The target is a DUF4304 domain-containing protein.

Target sequence: MTRYAQNTNVSSEASRNEIERTLRKFGATEFAYGWQQGHAAVGFVISGRQVRFVLHMPDPNDREFTHTPTRRTPRSPGEAEKAYEQVVRQRWRALAAVIKAKLVAVQEGIVTIEEEFLAHFVLPSGATMAQEMIPRLDAALDGQSMPALLPGRSS

Starting minibinder sequence: EFKFYAKSLDGKKNPERMIKMLKNFVNFFFSLREKESSSSSSSSGSSDSSKRRKKEELEEAEKQIYKQQ

All structures and outcomes here are computed, so each verdict rests on a prediction rather than an experiment.

Q: Is R17F bad news for binding?

A: No, the prediction is neutral, and the starting design remains the baseline. Arg17, in the binder's first helix, forms a salt bridge with target Glu30. Phenylalanine gives up the charge but lies against target Glu30 and Val45, so added packing may offset the lost bridge.

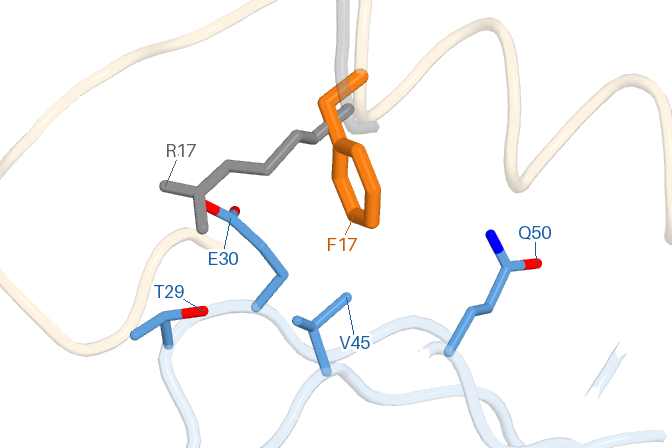
R17F is shown near target Glu30 and Val45, with the old side chain gray, the new one orange and target residues blue. The close-ups each come from a single predicted structure, whose polar contacts are dashed; a bond that most other predictions lack is treated as absent in the text.

Q: Would F28E tighten or loosen the grip on the target?

A: Tighten it, by prediction, and this design becomes the baseline. Phe28, in the binder's first helix, rests against target Arg52 and Val54. Glutamate keeps the Val54 contact, forms a salt bridge with Arg52 and hydrogen-bonds to target Gln131. An acid probably suits this partly charged patch better than a nonpolar ring. Binder Glu57 also gains a hydrogen bond to target Gln36.

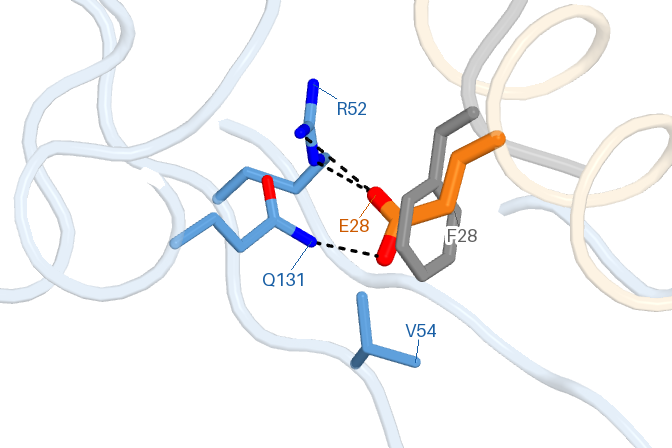
F28E is shown with target Arg52, Val54 and Gln131.

Q: Would skipping the combination of N14V, N24Q and F29M mean missing a better binder?

A: No, predicted binding declines, so the baseline stays. Binder position 14 only grazes target Glu30 either way, and Gln24 gains a hydrogen bond to target Gln50. However, binder Phe29 covers target Gly34 to Gln36 and His39 to Ala41, whereas methionine reaches only Gln36 and His39. That smaller footprint is a plausible cause, though no substitution is isolated.

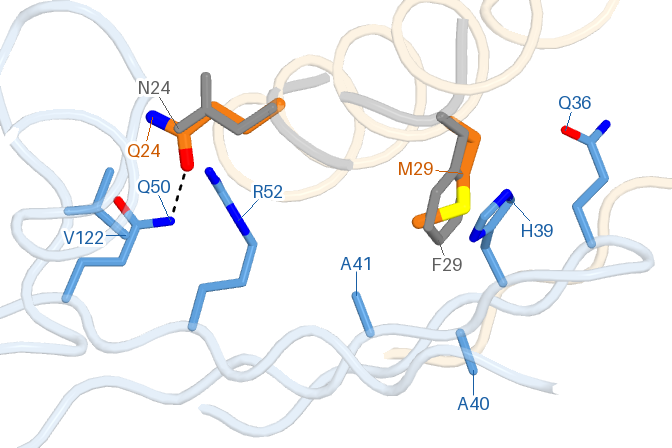
F29M and N24Q are shown with target Gln36, His39, Ala41 and Gln50.

Q: Does F2L make this binder stickier to the target?

A: No, it is modelled as about equally sticky and is not kept. Phe2, near the binder's amino terminus, leans on target Gln36, while leucine only brushes Trp35 and Gln36. The lighter contact appears to cost little in this baseline.

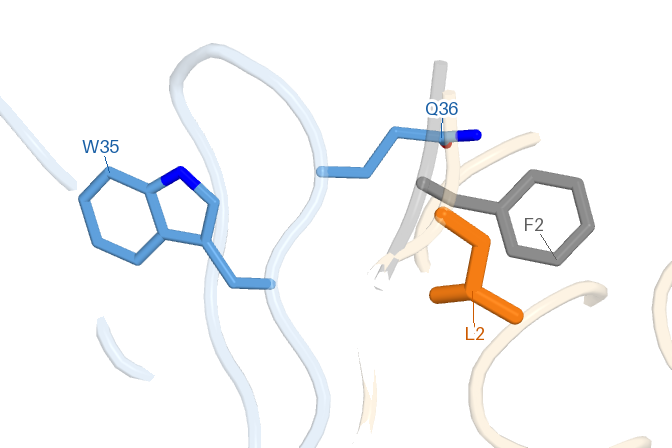
F2L is shown beside target Trp35 and Gln36.

Q: Does F25D leave binding intact?

A: No, predicted binding is severely impaired. From the binder's first helix, Phe25 lies across the target's strands, covering Ala32 to Gly34, Ala41 to Gly43, and Arg52. Small alanines and glycines leave room there for a broad ring. Aspartate yields no reliable placement of the binder, probably because burying a short, charged side chain on this largely nonpolar surface is costly. Phe25 stays.

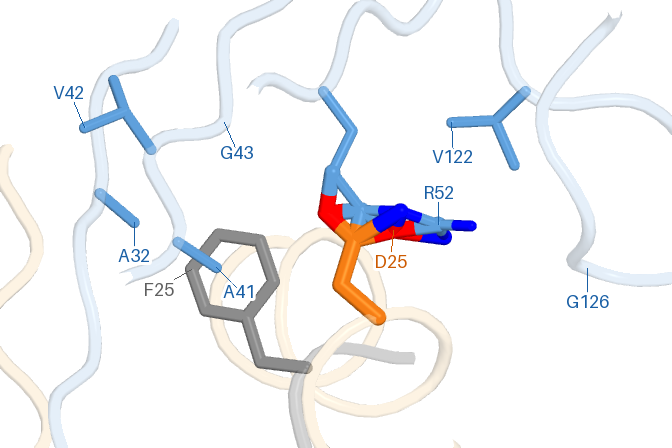
F25D is shown with target Ala32, Ala41, Val42, Gly43 and Arg52.

Q: Are E1Y, Y5P and M21L together bad news for binding?

A: Yes, predicted binding suffers greatly, and the design is discarded. In the baseline, binder Glu1 skims target Gln36 and binder Met21 contacts target Gly43, Phe44 and Gln50. Tyr5, in the binder's strand, touches target Phe31 and pairs its backbone with target Tyr33. Proline lacks an amide hydrogen and could disrupt that pairing, but the new complex is too uncertain to inspect, and any of the substitutions may contribute.

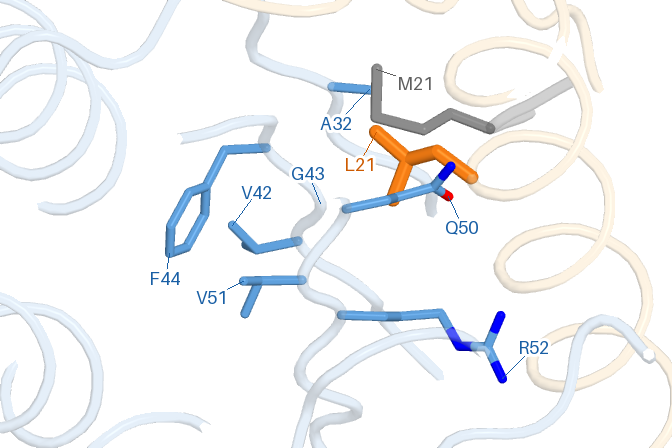
M21L is shown near target Gly43, Phe44 and Gln50, with the variant overlaid on the earlier design's pose.

Q: Would S40A tighten or loosen the grip?

A: The computed grip tightens, and S40A joins the baseline. Position 40 lies in a binder loop, where neither serine nor alanine keeps steady contact with the target. Elsewhere, binder Arg17 loses its packing against target Glu30. The contacts do not explain this gain.

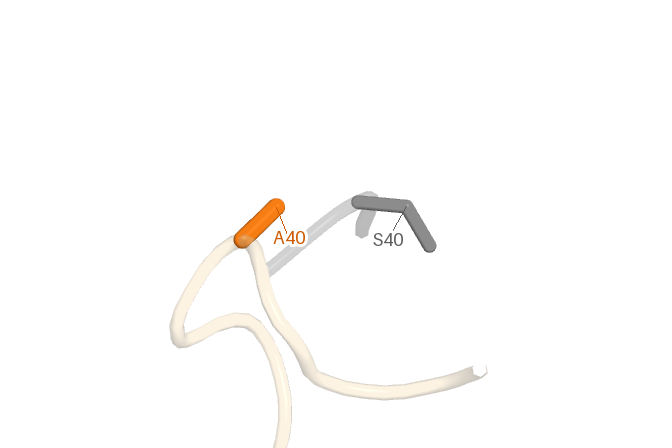
S40A is shown with the old binder overlaid on the new pose and no target residue near enough to draw.

Q: Would leaving F2L untried on this baseline mean missing a better binder?

A: No, predicted binding declines this time, and Phe2 stays. Leucine again trades packing against target Gln36 for a glancing touch, while binder Asn24 gains a hydrogen bond to target Gln50. The same local change is neutral on the earlier baseline, and the contacts leave the difference unexplained.

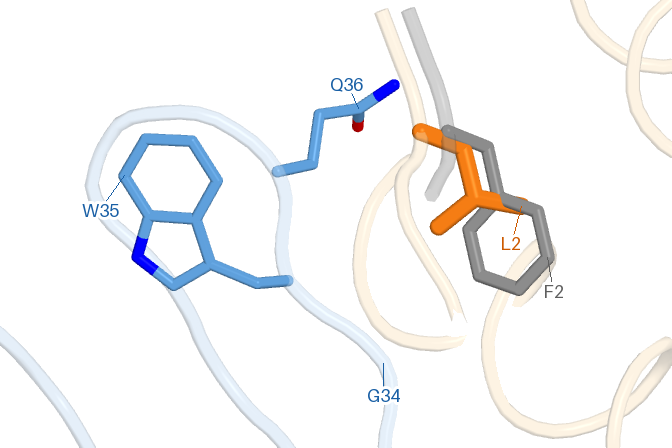
F2L is shown with target Gly34, Trp35 and Gln36.

Q: Does S8W make the binder stickier?

A: No, predicted stickiness is about the same, and the baseline holds. Ser8, in the binder's strand, hardly reaches target Thr29. Tryptophan settles against target Glu30, but binder Phe2 loses its packing with target Gln36, so the larger side chain seems to bring no net benefit.

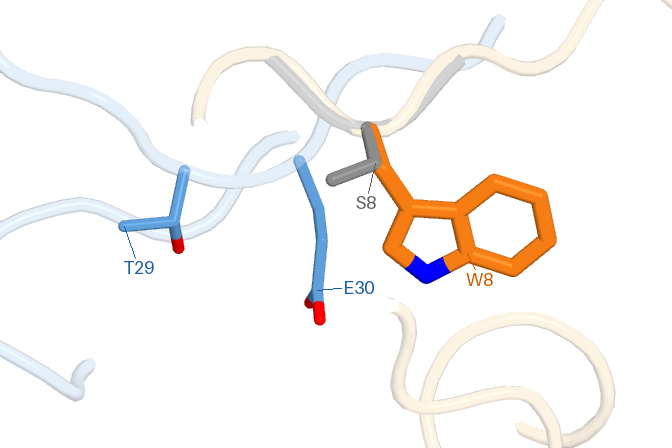
S8W is shown beside target Thr29 and Glu30.

Q: Does A6Q leave binding intact?

A: No, computed binding falls sharply, so Ala6 stays. This binder strand residue sits lightly against target Phe31 and Ala32. Glutamine adds a hydrogen bond to target Glu30 and packing with Ala32, but binder Tyr5 and Met18 lose their packing against target Glu20 and Glu30, respectively. The longer side chain may crowd the seam between the proteins, outweighing its new contacts.

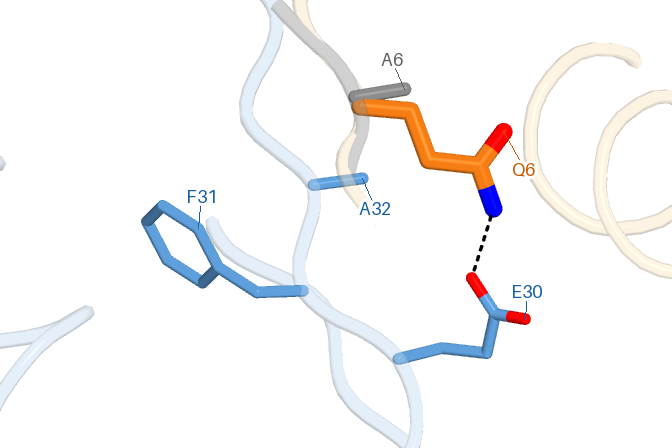
A6Q is shown with target Glu30, Phe31 and Ala32.

Q: Is R17A bad news for binding?

A: Yes, binding is predicted to suffer, and Arg17 is retained. In this baseline, it forms a salt bridge with target Glu30 and reaches target Val45, while alanine merely touches Glu30. Since phenylalanine is tolerated in the starting design, the position seems to need either charge or enough bulk to compensate, and alanine has neither.

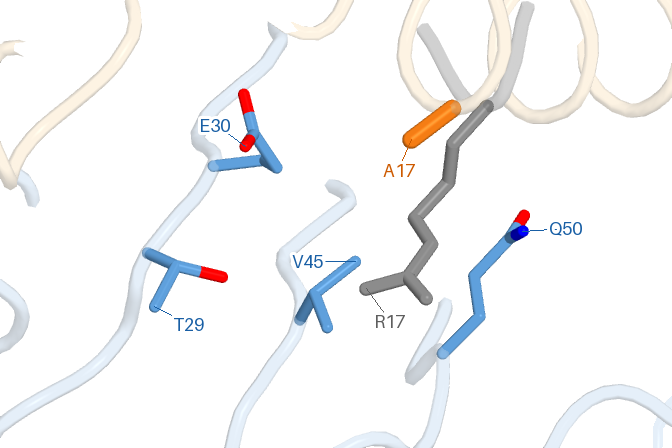
R17A is shown near target Glu30 and Val45.

Q: Would L32R tighten or loosen the grip?

A: Loosen it considerably, according to the prediction, so Leu32 stays. This residue in the binder's first helix nestles against target His39 and His56, whereas arginine finds no lasting contact. Hydrogen bonds from binder Arg33 to target Gln36 and from binder Glu36 to target His39 also vanish. A compact nonpolar side chain may help seat this whole stretch of helix.

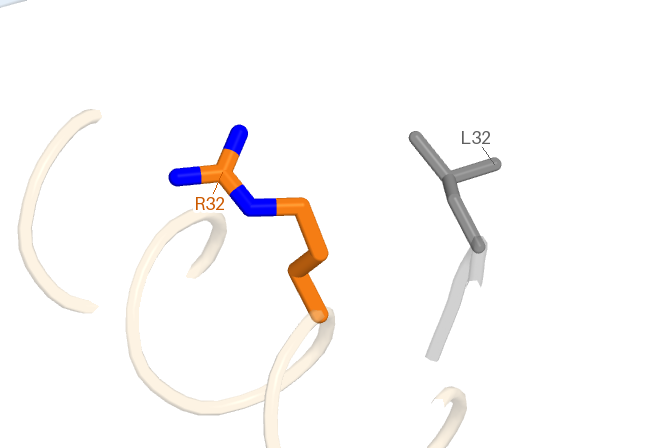
L32R is shown with the old binder overlaid on the new pose and no target residue within drawing range.

Q: Would dropping Y5W from the panel mean missing a better binder?

A: No, modelled binding declines, and Tyr5 stays. Tryptophan preserves the packing against target Phe31 and Tyr33 and the backbone pairing with Tyr33. It loses tyrosine's hydrogen bond and packing with target Glu20, which forms a salt bridge with binder Lys7 instead. Tyrosine's smaller ring and hydroxyl probably fit this site better.

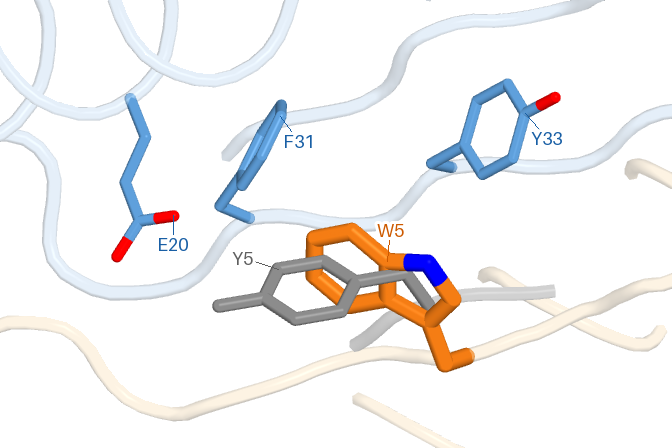
Y5W is shown with target Glu20, Phe31 and Tyr33.

Q: Do E1G, Y5D and N14L together make the binder stickier?

A: No, it is predicted to be far less sticky, with no trustworthy bound arrangement, and none is kept. Binder Glu1 and Asn14 are loop residues that only skim the target, while Tyr5 engages target Glu20, Phe31 and Tyr33. Aspartate would remove the ring and put a negative charge near Glu20. That makes Y5D the likeliest cause, although it is not tested alone.

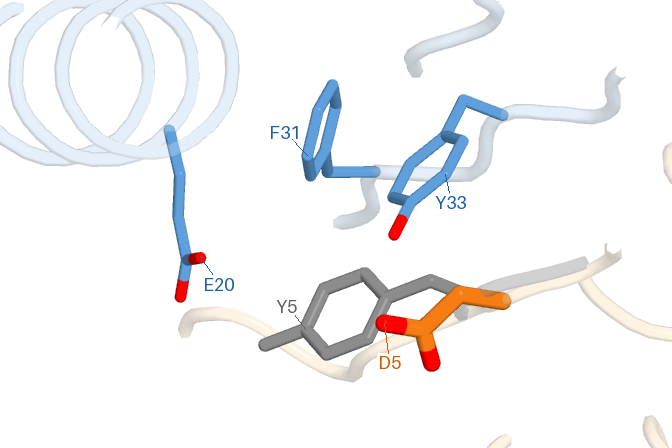
Y5D is shown with target Glu20, Phe31 and Tyr33.

Q: Does the combination of K3H, R17A and K20S leave binding intact?

A: No, it impairs predicted binding, and the baseline stands. Binder His3 keeps lysine's backbone hydrogen bond and packing with target Trp35. Binder Ser20 exchanges a faint contact with target Pro124 for a hydrogen bond to target Gln50. Binder Ala17 again forfeits the salt bridge to target Glu30 and the contact with Val45. Because R17A is unfavorable alone, it may account for the decline.

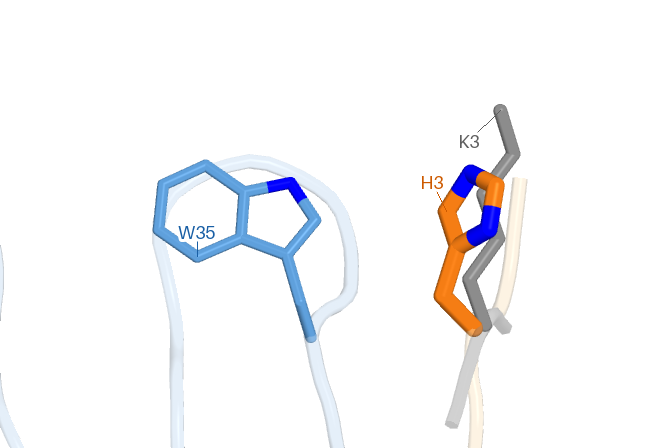
K3H is shown beside target Trp35.

Q: Are K20S, M21I and F30Y together bad news for binding?

A: No, good news: predicted binding rises, and all three enter the baseline. They sit in the binder's first helix. Ser20 gains a hydrogen bond to target Gln50, Ile21 preserves methionine's contacts with target Gly43, Phe44 and Gln50, and Tyr30 just reaches target Gln36, where phenylalanine has no steady contact. Binder Asn24 also bonds to Gln50, and binder Arg17 regains packing with target Glu30. Better polar pairing around Gln50 may help, but no single substitution can take the credit.

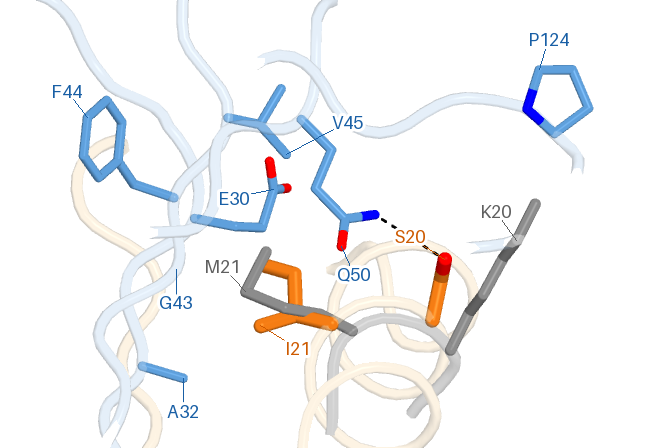
M21I and K20S are shown with target Gly43, Phe44, Gln50 and Pro124.

Q: Would M18W tighten or loosen the grip?

A: The modelled grip loosens, so Met18 remains. From the binder's first helix, methionine rests against target Glu30, which tryptophan scarcely touches. Binder Ser8 gains a hydrogen bond to Glu30, but binder Asp10 now lies near that same negative charge. The rigid, bulky ring may fit less well than flexible methionine and shift its neighbors.

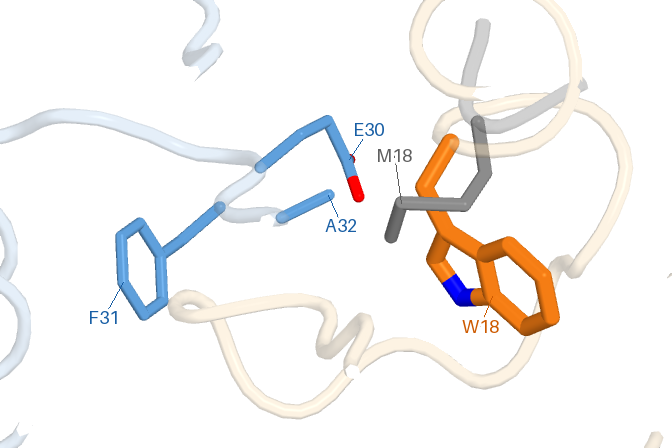
M18W is shown with target Glu30, Phe31 and Ala32.

Q: Would passing over K3H on its own mean missing a better binder?

A: No, it is expected to bind about the same, and Lys3 stays. At this position in the binder's strand, both residues lie against target Trp35 and share a backbone hydrogen bond with it. That bond needs no particular side chain, which probably explains the tolerance.

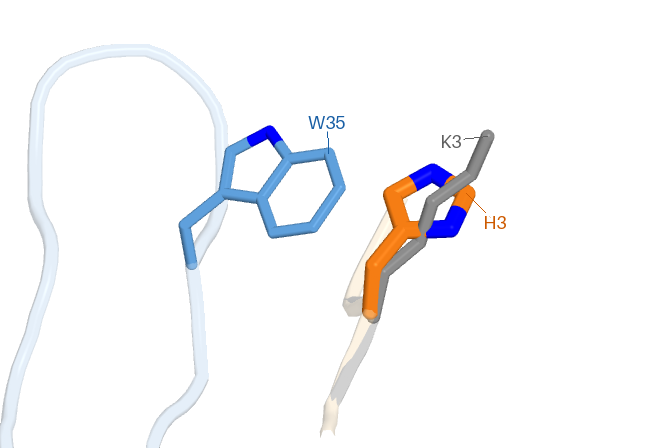
K3H is shown with target Trp35.

Q: Does F25M make the binder stickier?

A: No, it is about equally sticky by prediction, and the baseline keeps Phe25. Methionine still covers target Ala32, Tyr33, Ala41 and Val42, though it gives up Gly34, Gly43 and Arg52. Set beside the large loss with aspartate, this suggests that nonpolar bulk matters more here than an aromatic ring.

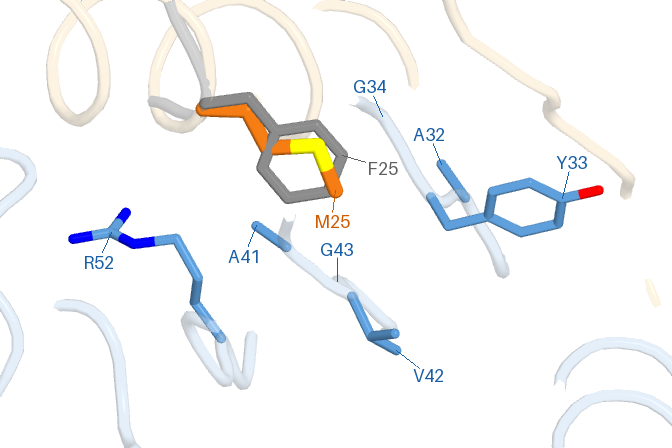
F25M is shown with target Ala32 to Gly34, Ala41 to Gly43, and Arg52.

The best design overall carries K20S, M21I, F28E, F30Y and S40A. It is predicted to bind far better than the starting design, and its interface is modelled with confidence.

Final sequence: EFKFYAKSLDGKKNPERMISILKNFVNEFYSLREKESSSASSSSGSSDSSKRRKKEELEEAEKQIYKQQ

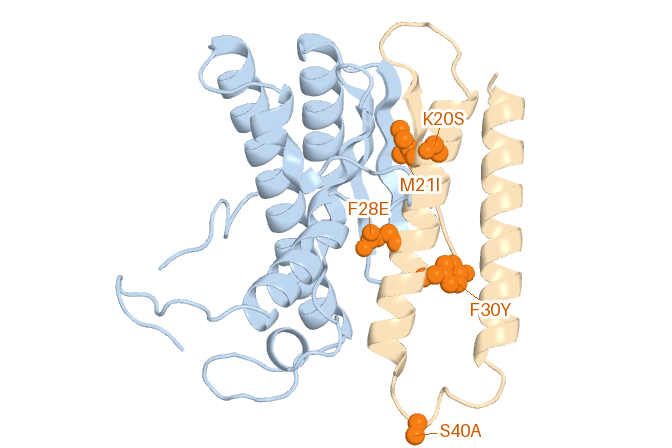
The whole final complex is shown with the target pale blue, the binder pale orange and the side chains that differ from the start as orange spheres.

The predictions favor a binder that pairs a strand with the edge of the target's sheet and lays a helix across its face. Binder Lys3, Tyr5, Lys7 and Leu9 make backbone hydrogen bonds to target Trp35, Tyr33, Phe31 and Thr29, respectively, and Leu9 also reaches into the neighboring target helix. Along this stretch of the binder, tyrosine is preferred at position 5 and a small side chain at 6, while position 3 accepts histidine and 8 accepts tryptophan.

On the binder's helix, the predictions favor nonpolar side chains against the sheet: isoleucine or methionine at 21, phenylalanine or methionine at 25, leucine at 32 and probably phenylalanine at 29. Around them, they favor glutamate at 28 facing target Arg52 and Gln131, with methionine at 18 and arginine or phenylalanine at 17 beside target Glu30. Binder Ser20 and Asn24 supply hydrogen bonds to target Gln50, although the gain with Ser20, Ile21 and Tyr30 is seen only as a set. Binder Ala40 is favored for no visible reason.

The clearest changes to avoid in the binder are aspartate at 25, arginine at 32 and glutamine at 6, along with proline or aspartate at 5, both judged only in combinations. Tryptophan at 5 or 18, alanine at 17 and, on one baseline, leucine at 2 also weaken predicted binding.